The surface this nanobody covers is a mostly helical face of a bacterial PIN-like domain-containing protein, where aromatic and small nonpolar side chains lie among charged ones. Every structure and outcome here is a model's prediction, and none comes from an experiment.

The target sequence is: MAKTVLFIDFENIQTIDLPTLKDSDVEIKIFVGESQQKIPFDLVRSAQEFGGSIEWVKIDGTGKNALDFHIAFYLGRLSAAAQRSASFIILSKDTGFDPLVRYVKRHHIACRRINSILELSKRGELLTLSNELVDKVMENLSKIHKNRRPRTRKTLHQHIHGLFQKKESEATINTLIDALFVQNKLAEENNKLIYHF

The starting nanobody is: EVQLVESGGGQVETGGSLRLSCQASGSLDDLLFVAWFRQRPGKEREFVATILIASDRTTYGSSVKGRFTISRDNAKSTVYLQMNSLKPEDTAVYYCYALQLGGESWGQGTQVTVSS

Predicted structure:
């Protein structure tokens, strides 16, 4: 399973909704610059819930670009250790990271810069969701003629619940259905489902 | 693995200048960054300066900021450290360091001695 490492440029992005990442398999490195004397208590409390999945890195900053080199250093070391099994995300509005991102991508390591934690939100996860449960739902529905498929979200939920023999939670099933919508495999018009497959 | 060869060390009087060179065995564009470290007598190795190759962004250790300048020449596959306003405290062995996505490399070091 690929490991995702999130580098947070706290000098640039100071409002971070960490709870949105609680159930993600993400390691987080939060880089704090020399000029940042205060960290919000709610952020610290939220970070404690991640345990060892969060590391705070204090930058002994003597230049505008000290953060860049700390991130580059961690990225180089972690990518060497993980080889091809890790992906890296830099949370920063500083486009000066884009050459670094391009360099890493040319060496076949997944890396991107995002401007907001919302890009890692539920929608972002849903866009890329691919697992055995999604595959099973897609295979099952594809075998059913369109005229006989569930016509509403509610009846689709009931169908999927039955497909998994009631072993999957309501939340899990809602996540699967949301993924089908976000991936444009489903649409809704006048409270009716439209199947794009 | 990239090989690094330092040169340009030597003896100089306080207030003088010296330029160190670090020649890489391959293209600098294959590297993530190049850095200079130094080891003063009786001390642990310490950071001096670095340049991020993709962006040319640079940063410096606090003890050398304003006096030292890191730069590069891609055509010669070489990174330089221009050292001005040298002090006896700058006496050290200076090491070139390169990081790439496949590993790291150190040079053999070059001695800089600043006499009073």
């Amino acid at each position: 399973m690929a490991k995702t490492v999130l580098f947070i440029d706290f000098e640039n992005i100071q409002t971070i909704d960490l709870p949105t990442l609680k159930d993600s398999d993400v390691e987080i490195k939060i880089f704090v610059g020399e000029s940042q004397q205060k960290i919000p208590f709610d952020l610290v409390r939220s970070a404690q819930e991640f345990g060892g999945s969060i590391e705070w890195v204090k930058i002994d900053g003597t230049g505008k670009n000290a953060l860049d080199f700390h991130i580059a250093f961690y990225l180089g070391r972690l990518s060497a250790a993980a080889q091809r099994s890790a992906s890296f995300i830099i949370l920063s509005k500083d486009t000066g990271f884009d050459p670094l991102v391009r360099y890493v991508k040319r060496h076949h390591i997944a890396c991107r810069r995002i401007n907001s934690i919302l890009e890692l939100s539920k929608r972002g996860e849903l866009l890329t969701l691919s697992n055995e449960l999604v595959d099973k739902v897609m295979e099952n529905l594809s075998k059913i003629h369109k005229n006989r498929r569930p016509r509403t979200r509610k009846t689709l939920h009931q169908h999927i619940h039955g497909l998994f023999q009631k072993k999957e939670s309501e939340a899990t099933i809602n996540t699967l259905i949301d993924a089908l919508f976000v991936q444009n495999k489903l649409a809704e018009e006048n409270n009716k489902l439209i199947y794009h497959f | 693995e990239v090989q690094l060869v330092e040169s340009g060390g030597g003896q100089v009087e306080t207030g003088g200048s010296l330029r160190l060179s670090c020649q890489a065995s391959g293209s600098l564009d294959d590297l993530l960054f190049v850095a200079w470290f130094r080891q003063r007598p009786g001390k642990e190795r310490e950071f001096v300066a670095t340049i991020l190759i993709a962006s040319d962004r640079t940063t410096y250790g606090s003890s050398v900021k304003g006096r030292f300048t890191i730069s590069r020449d891609n055509a010669k596959s070489t990174v330089y450290l221009q050292m001005n306003s040298l002090k006896p405290e700058d006496t050290a062995v200076y090491y070139c360091y390169a990081l790439q996505l496949g590993g790291e490399s150190w040079g053999q070091g070059t001695q800089v001695t600043v006499s009073s």

Numbering runs sequentially along each chain, without an antibody scheme. Every swap is made in the binder, on the best design so far, called the template.

Would you expect L to W at position 31 to help this binder engage the target?

Result: No, predicted engagement seems unaffected. In CDR1, leucine only grazes target Y103. Tryptophan gives a backbone hydrogen bond to that residue, but its large ring finds no steady packing, and the template stays.

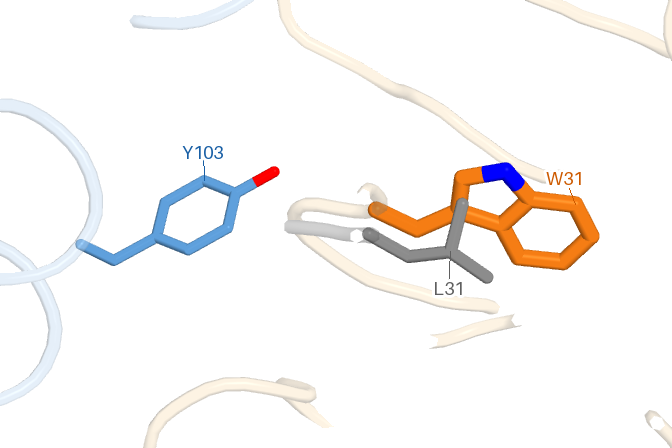
L to W at position 31 is shown near target Y103, with the old side chain gray, the new one orange and the target blue. In every panel, a dashed line is a polar contact in that particular model; some don't hold up in repeat predictions, and the text doesn't count them.

Does G to S at position 103 make the association less stable?

Result: No, modelled stability is about the same. Neither residue at this CDR3 position keeps a contact with the target. A small side chain seems tolerated, but the swap is not kept.

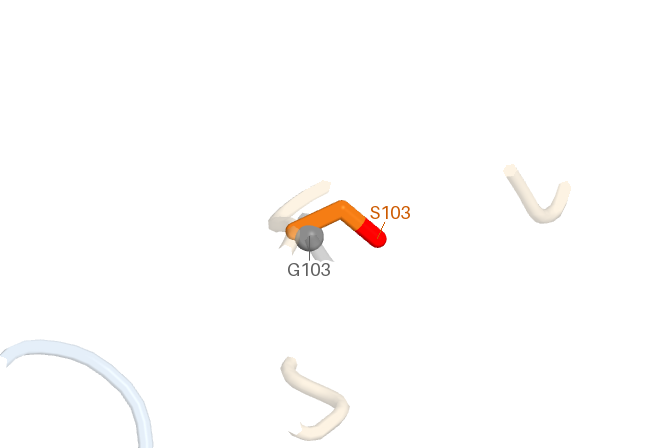
G to S at position 103 is shown, with no target residue near enough to draw.

If G to S at position 102 were made, would binding suffer?

Result: No, binding is predicted to improve. Glycine has no lasting contact, while serine brushes target A80 and R84. Elsewhere in CDR3, Y97 now meets target F73, L99 reaches target R77, and L101 gains a backbone hydrogen bond to target S79. Serine is less flexible than glycine and may settle the loop against the helix. This mutant becomes the template.

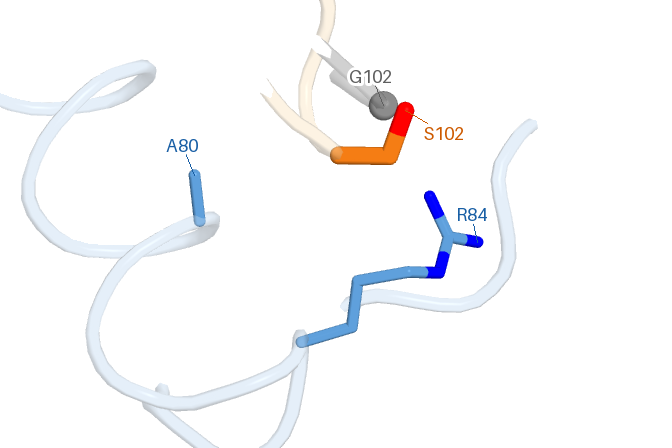
G to S at position 102 is shown with target A80 and R84.

Does F to S at position 33 make a better or a worse binder?

Result: A far worse binder, by prediction. This CDR1 phenylalanine rests against target F69, A72 and F73, and with serine no reliable bound arrangement emerges. A small polar group probably cannot cover that hydrophobic patch, so the swap is dropped.

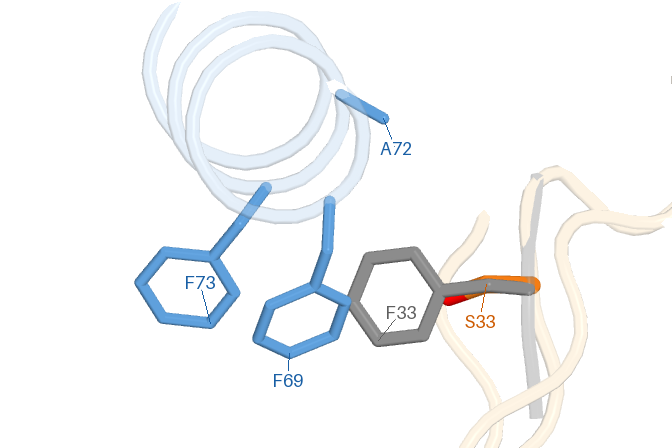
F to S at position 33 is shown with target F69, A72 and F73.

Where does T to Y at position 50 stand relative to the template?

Result: Far behind in predicted binding. The CDR2 threonine lies against target F69, whereas the tyrosine mutant cannot be placed with confidence. Its ring or hydroxyl may be hard to accommodate in this template, which stays unchanged.

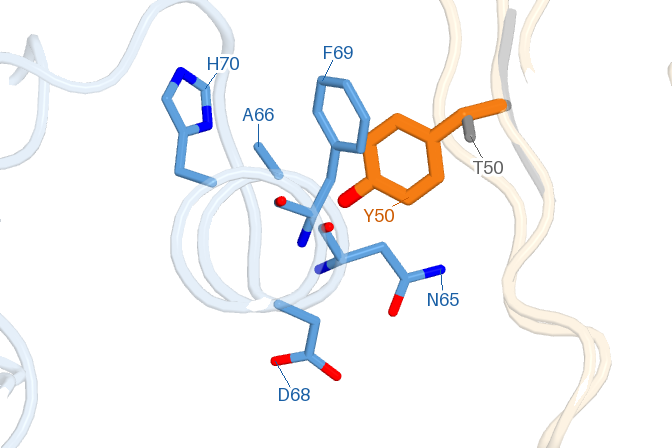
T to Y at position 50 is laid onto the template's pose, with target N65, A66, D68, F69 and H70.

Would you expect Y to V at position 97 to help engagement?

Result: No, it is expected to hinder engagement severely. The CDR3 tyrosine leans on target F73, and with valine the docking becomes uncertain. A short, branched side chain probably cannot reach that aromatic partner. Tyrosine stays.

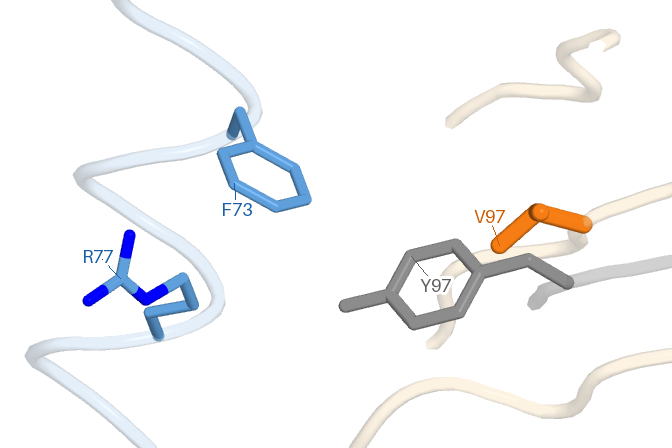
Y to V at position 97 is shown with target F73 and R77.

Does F to M at position 33 make the association less stable?

Result: No, the modelled association becomes more stable. Methionine keeps the contacts with target F69, A72 and F73. Binder L32 and L52 also reach target A72, and binder L101 settles against target S79. Unlike serine, methionine preserves hydrophobic bulk, and its flexibility may let its neighbours fit more closely. It is carried forward.

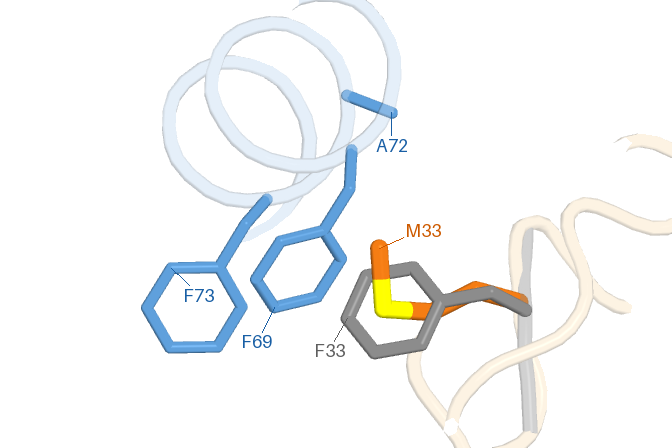
F to M at position 33 is shown with target F69, A72 and F73.

If V to I at position 34 and T to A at position 59 were made together, would binding suffer?

Result: No, predicted binding improves. Position 34 in CDR1 holds no steady target contact before or after. In CDR2, T59 skims target N65, A66 and F69, while alanine sits snugly against N65 and F69. Binder A54 gains contact with target Y103, although binder R57 loses its salt bridge to target D94. Both swaps enter the template, and neither can be credited alone.

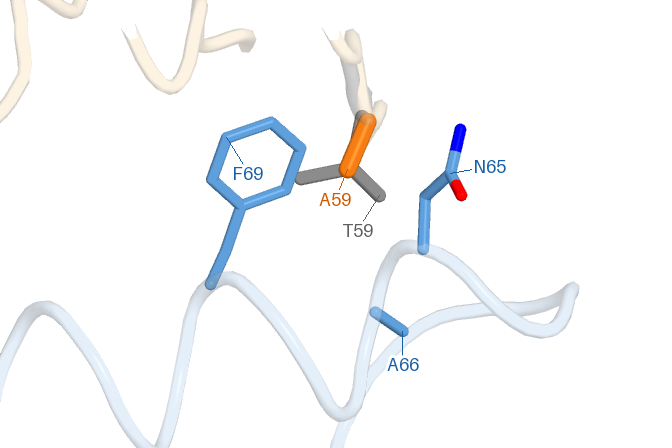
T to A at position 59 is shown with target N65, A66 and F69.

Does L to I at position 99 make a better or a worse binder?

Result: A worse binder, as computed. Both isomers touch target F73, G76 and R77 from CDR3, but binder L32 loses a backbone hydrogen bond to target Y103. Branching nearer the backbone may shift the loops, though the local contacts do not explain the loss. The template stays.

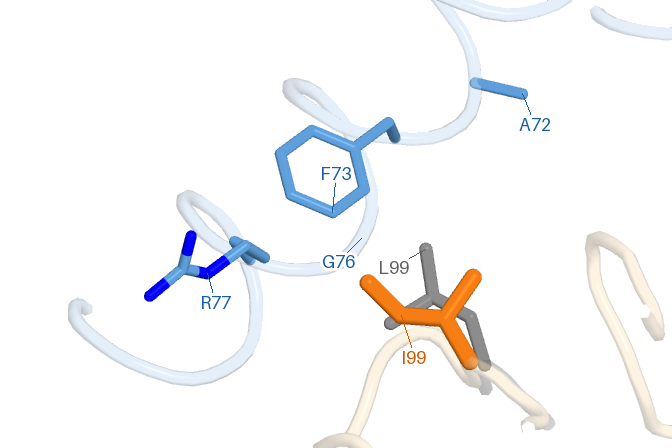
L to I at position 99 is shown with target A72, F73, G76 and R77.

Where does G to V at position 103 stand relative to the template?

Result: Far behind in modelled binding. Glycine grazes target A80, and valine has no steady partner. Binder R57 regains target D94, but binder A54, L99 and L101 lose packing against target Y103, R77 and S79, respectively. Since serine is tolerated in an earlier template, valine's branched bulk may be what disturbs CDR3. Glycine stays.

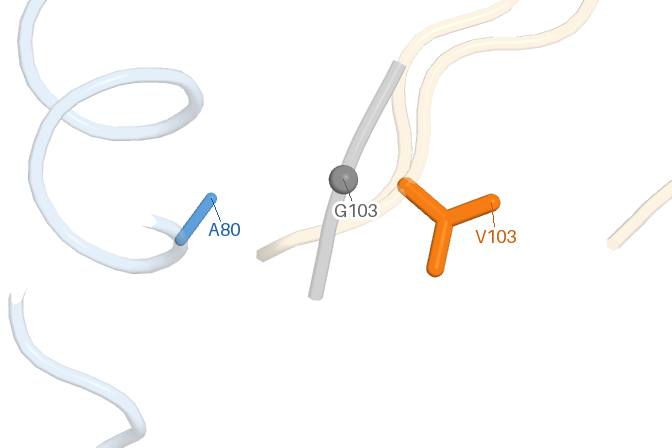
G to V at position 103 is shown with target A80.

Would you expect D to E at position 30 to help engagement?

Result: No, predicted engagement is about the same. Both acids give this CDR1 position a backbone hydrogen bond to target Y103, which plausibly depends little on side-chain length. Binder K65 gains contact with target T62 without evident benefit, and the swap is not kept.

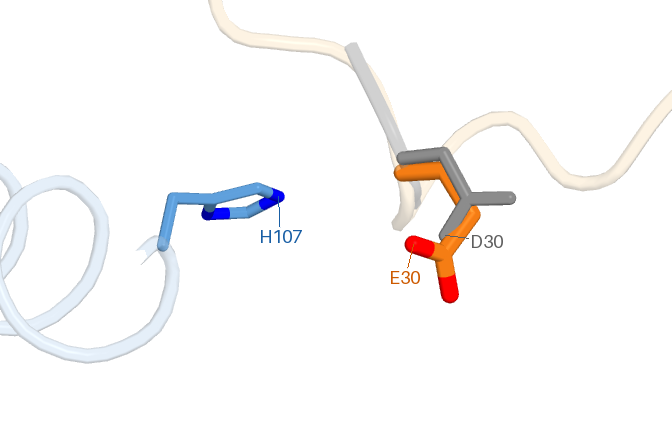
D to E at position 30 is shown with target H107.

Do T to F at position 50 and L to G at position 99 together make the association less stable?

Result: No, the computed association becomes more stable. Threonine meets only target F69, while phenylalanine spans D68, F69 and A72. Glycine gives up leucine's contacts with target F73, G76 and R77. Binder framework residue F37 now reaches target F69 and F73, and binder L52 moves from target F69 to L100.

The contrast with tyrosine at position 50 could reflect the missing hydroxyl, room freed by glycine, or other swaps adopted since. No mutant separates these possibilities. Both swaps are carried forward.

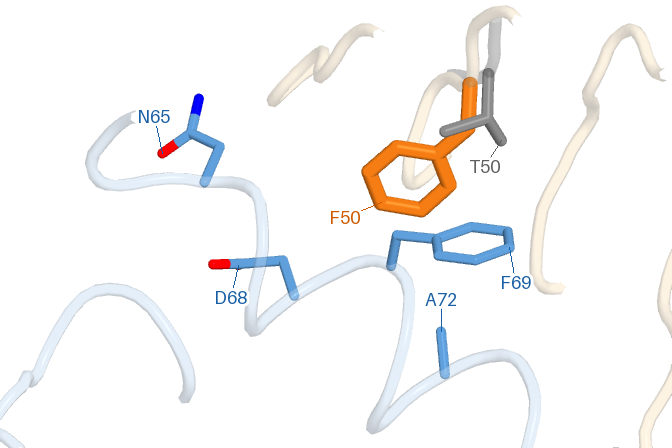
T to F at position 50 is shown with target N65, D68, F69 and A72.

If L to R at position 52 were made, would binding suffer?

Result: Yes, predicted binding suffers greatly. The CDR2 leucine lies against target L100, and the arginine mutant has no dependable placement. Burying a charge at this nonpolar spot is probably costly, so leucine stays.

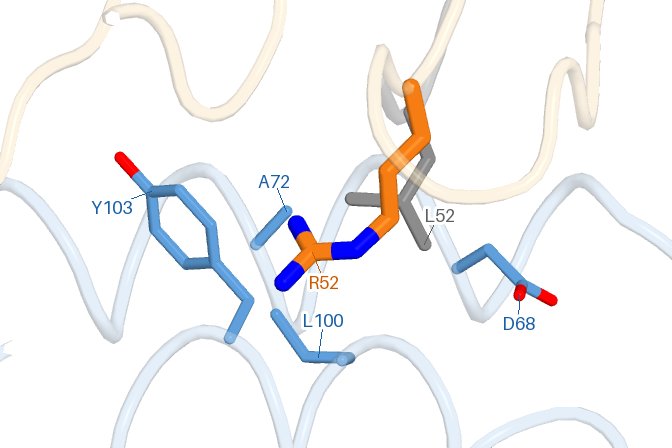
L to R at position 52 is laid onto the template's pose, with target D68, A72, L100 and Y103.

Do A to G at position 54 and S to G at position 102 make a better or a worse binder?

Result: A far worse binder, by prediction. In CDR2, alanine rests on target P99 and Y103, while glycine merely brushes P99. At position 102, light contacts with target A80 and R84 give way to backbone hydrogen bonds with target G76 and S79. Binder L32 gains target L100, but binder L101 loses its hydrogen bonds to target S79 and A80, and binder F37 leaves target F73. Either glycine may loosen its loop, and neither is kept.

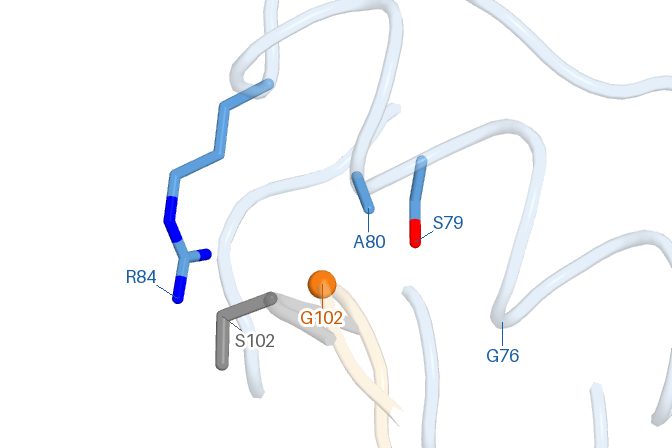
S to G at position 102 is shown with target G76, S79, A80 and R84.

Where does L to Y at position 101 stand relative to the template?

Result: Far behind in predicted binding. This CDR3 leucine nestles among target S79, Y103, V104, H107 and I109. Tyrosine keeps the backbone bonds to target S79 and A80 but packs against R84, H107 and I109, suggesting that it cannot sit as deeply in the pocket. New contacts from binder S62 to target E34 and binder E104 to target R77 do not compensate. Leucine stays.

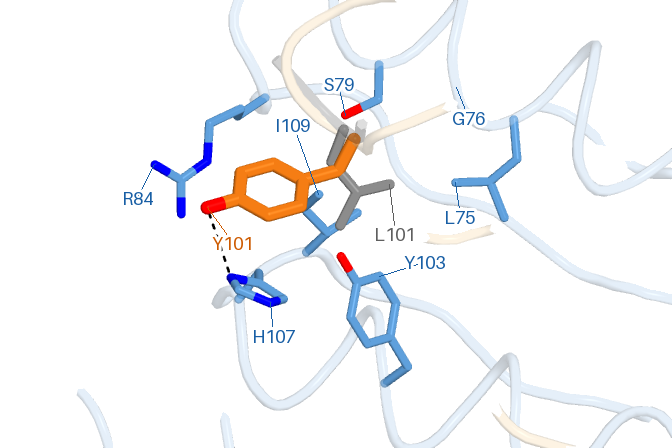
L to Y at position 101 is shown with target L75, G76, S79, R84, Y103, H107 and I109.

Would you expect R to L at position 57 to help engagement?

Result: No, it is expected to hinder engagement. The CDR2 arginine touches target N65 and G96 and, in this template, forms salt bridges with both D68 and D94. Leucine touches target N65 and D68 but cannot pair with their neighbouring negative charges, a likely reason for the decline. Binder F50 also trades target D68 for N65, and binder L52 loses target L100. Arginine stays.

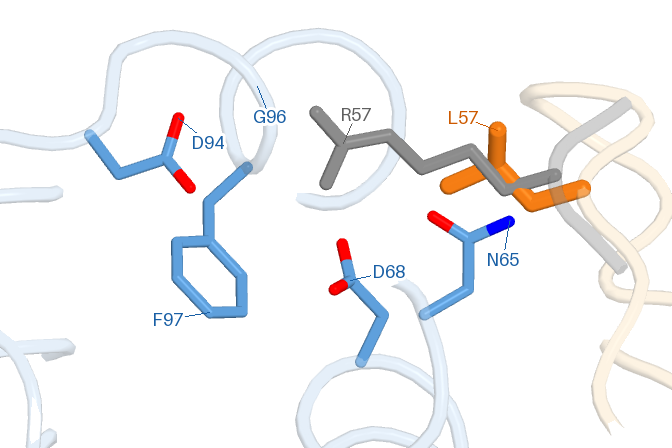
R to L at position 57 is shown with target N65, D68, D94, G96 and F97.

Does L to R at position 101 make the association less stable?

Result: Yes, the modelled association becomes far less stable. Arginine still touches target H107 and I109 and bonds to the H107 backbone, but it loses leucine's other contacts and brings positive charge near target R84. Binder F47, R57 and A59 gain contacts with target D60, G96 and A66, respectively, without rescuing it. As with tyrosine, poor pocket filling seems likely, here compounded by repulsion. The swap is dropped.

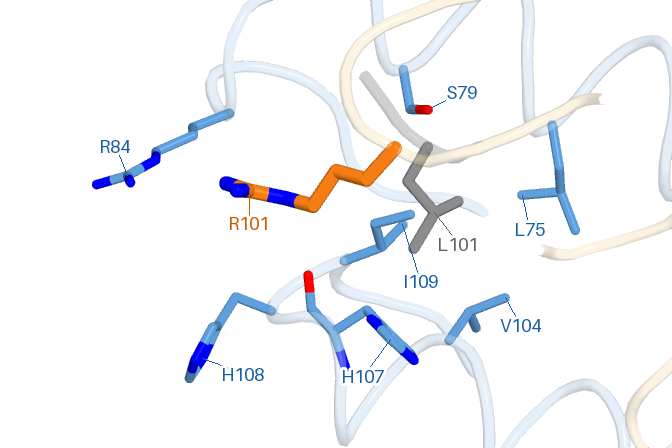
L to R at position 101 is shown with target L75, S79, R84, V104, H107, H108 and I109.

The best design overall carries M33, I34, F50, A59, G99 and S102. It is predicted to bind far better than the start, with a confidently modelled interface.

Its sequence is: EVQLVESGGGQVETGGSLRLSCQASGSLDDLLMIAWFRQRPGKEREFVAFILIASDRTAYGSSVKGRFTISRDNAKSTVYLQMNSLKPEDTAVYYCYAGQLSGESWGQGTQVTVSS

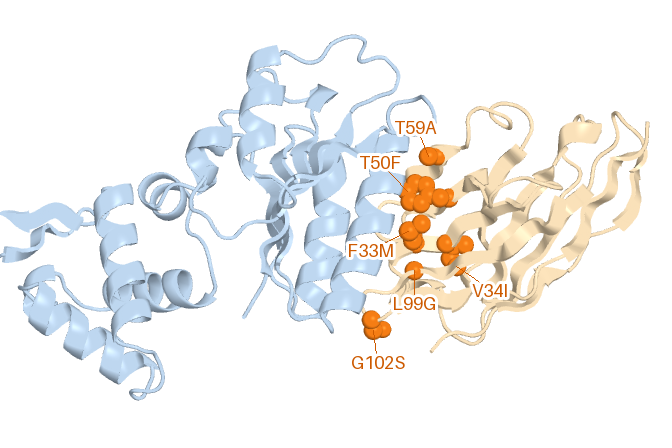
The whole final complex shows the target in pale blue, the binder in pale orange and the side chains that differ from the start as orange spheres.

So what does this target want from a binder? The predictions favor hydrophobic cover over target F69, A72 and F73. The binder supplies it through a flexible methionine at 33, an aromatic ring at 97, framework F37, and phenylalanine at 50, which is tested only alongside glycine at 99. They also favor leucine at binder position 101 for the pocket lined by target Y103, V104, H107 and I109, and leucine at 52 against target L100. At the edges, they favor complementary charges, with binder R57 facing target D68 and D94, and binder E104, which no mutant tests, facing target R77. In CDR3, they prefer serine at 102 and a small residue at 103.

The predictions argue against small replacements at binder positions 33 and 97, arginine at 52 or 101, tyrosine at 101, and loss of the charge at 57. In the templates tried, they also disfavor tyrosine at 50, isoleucine at 99, valine at 103, and paired glycines at 54 and 102.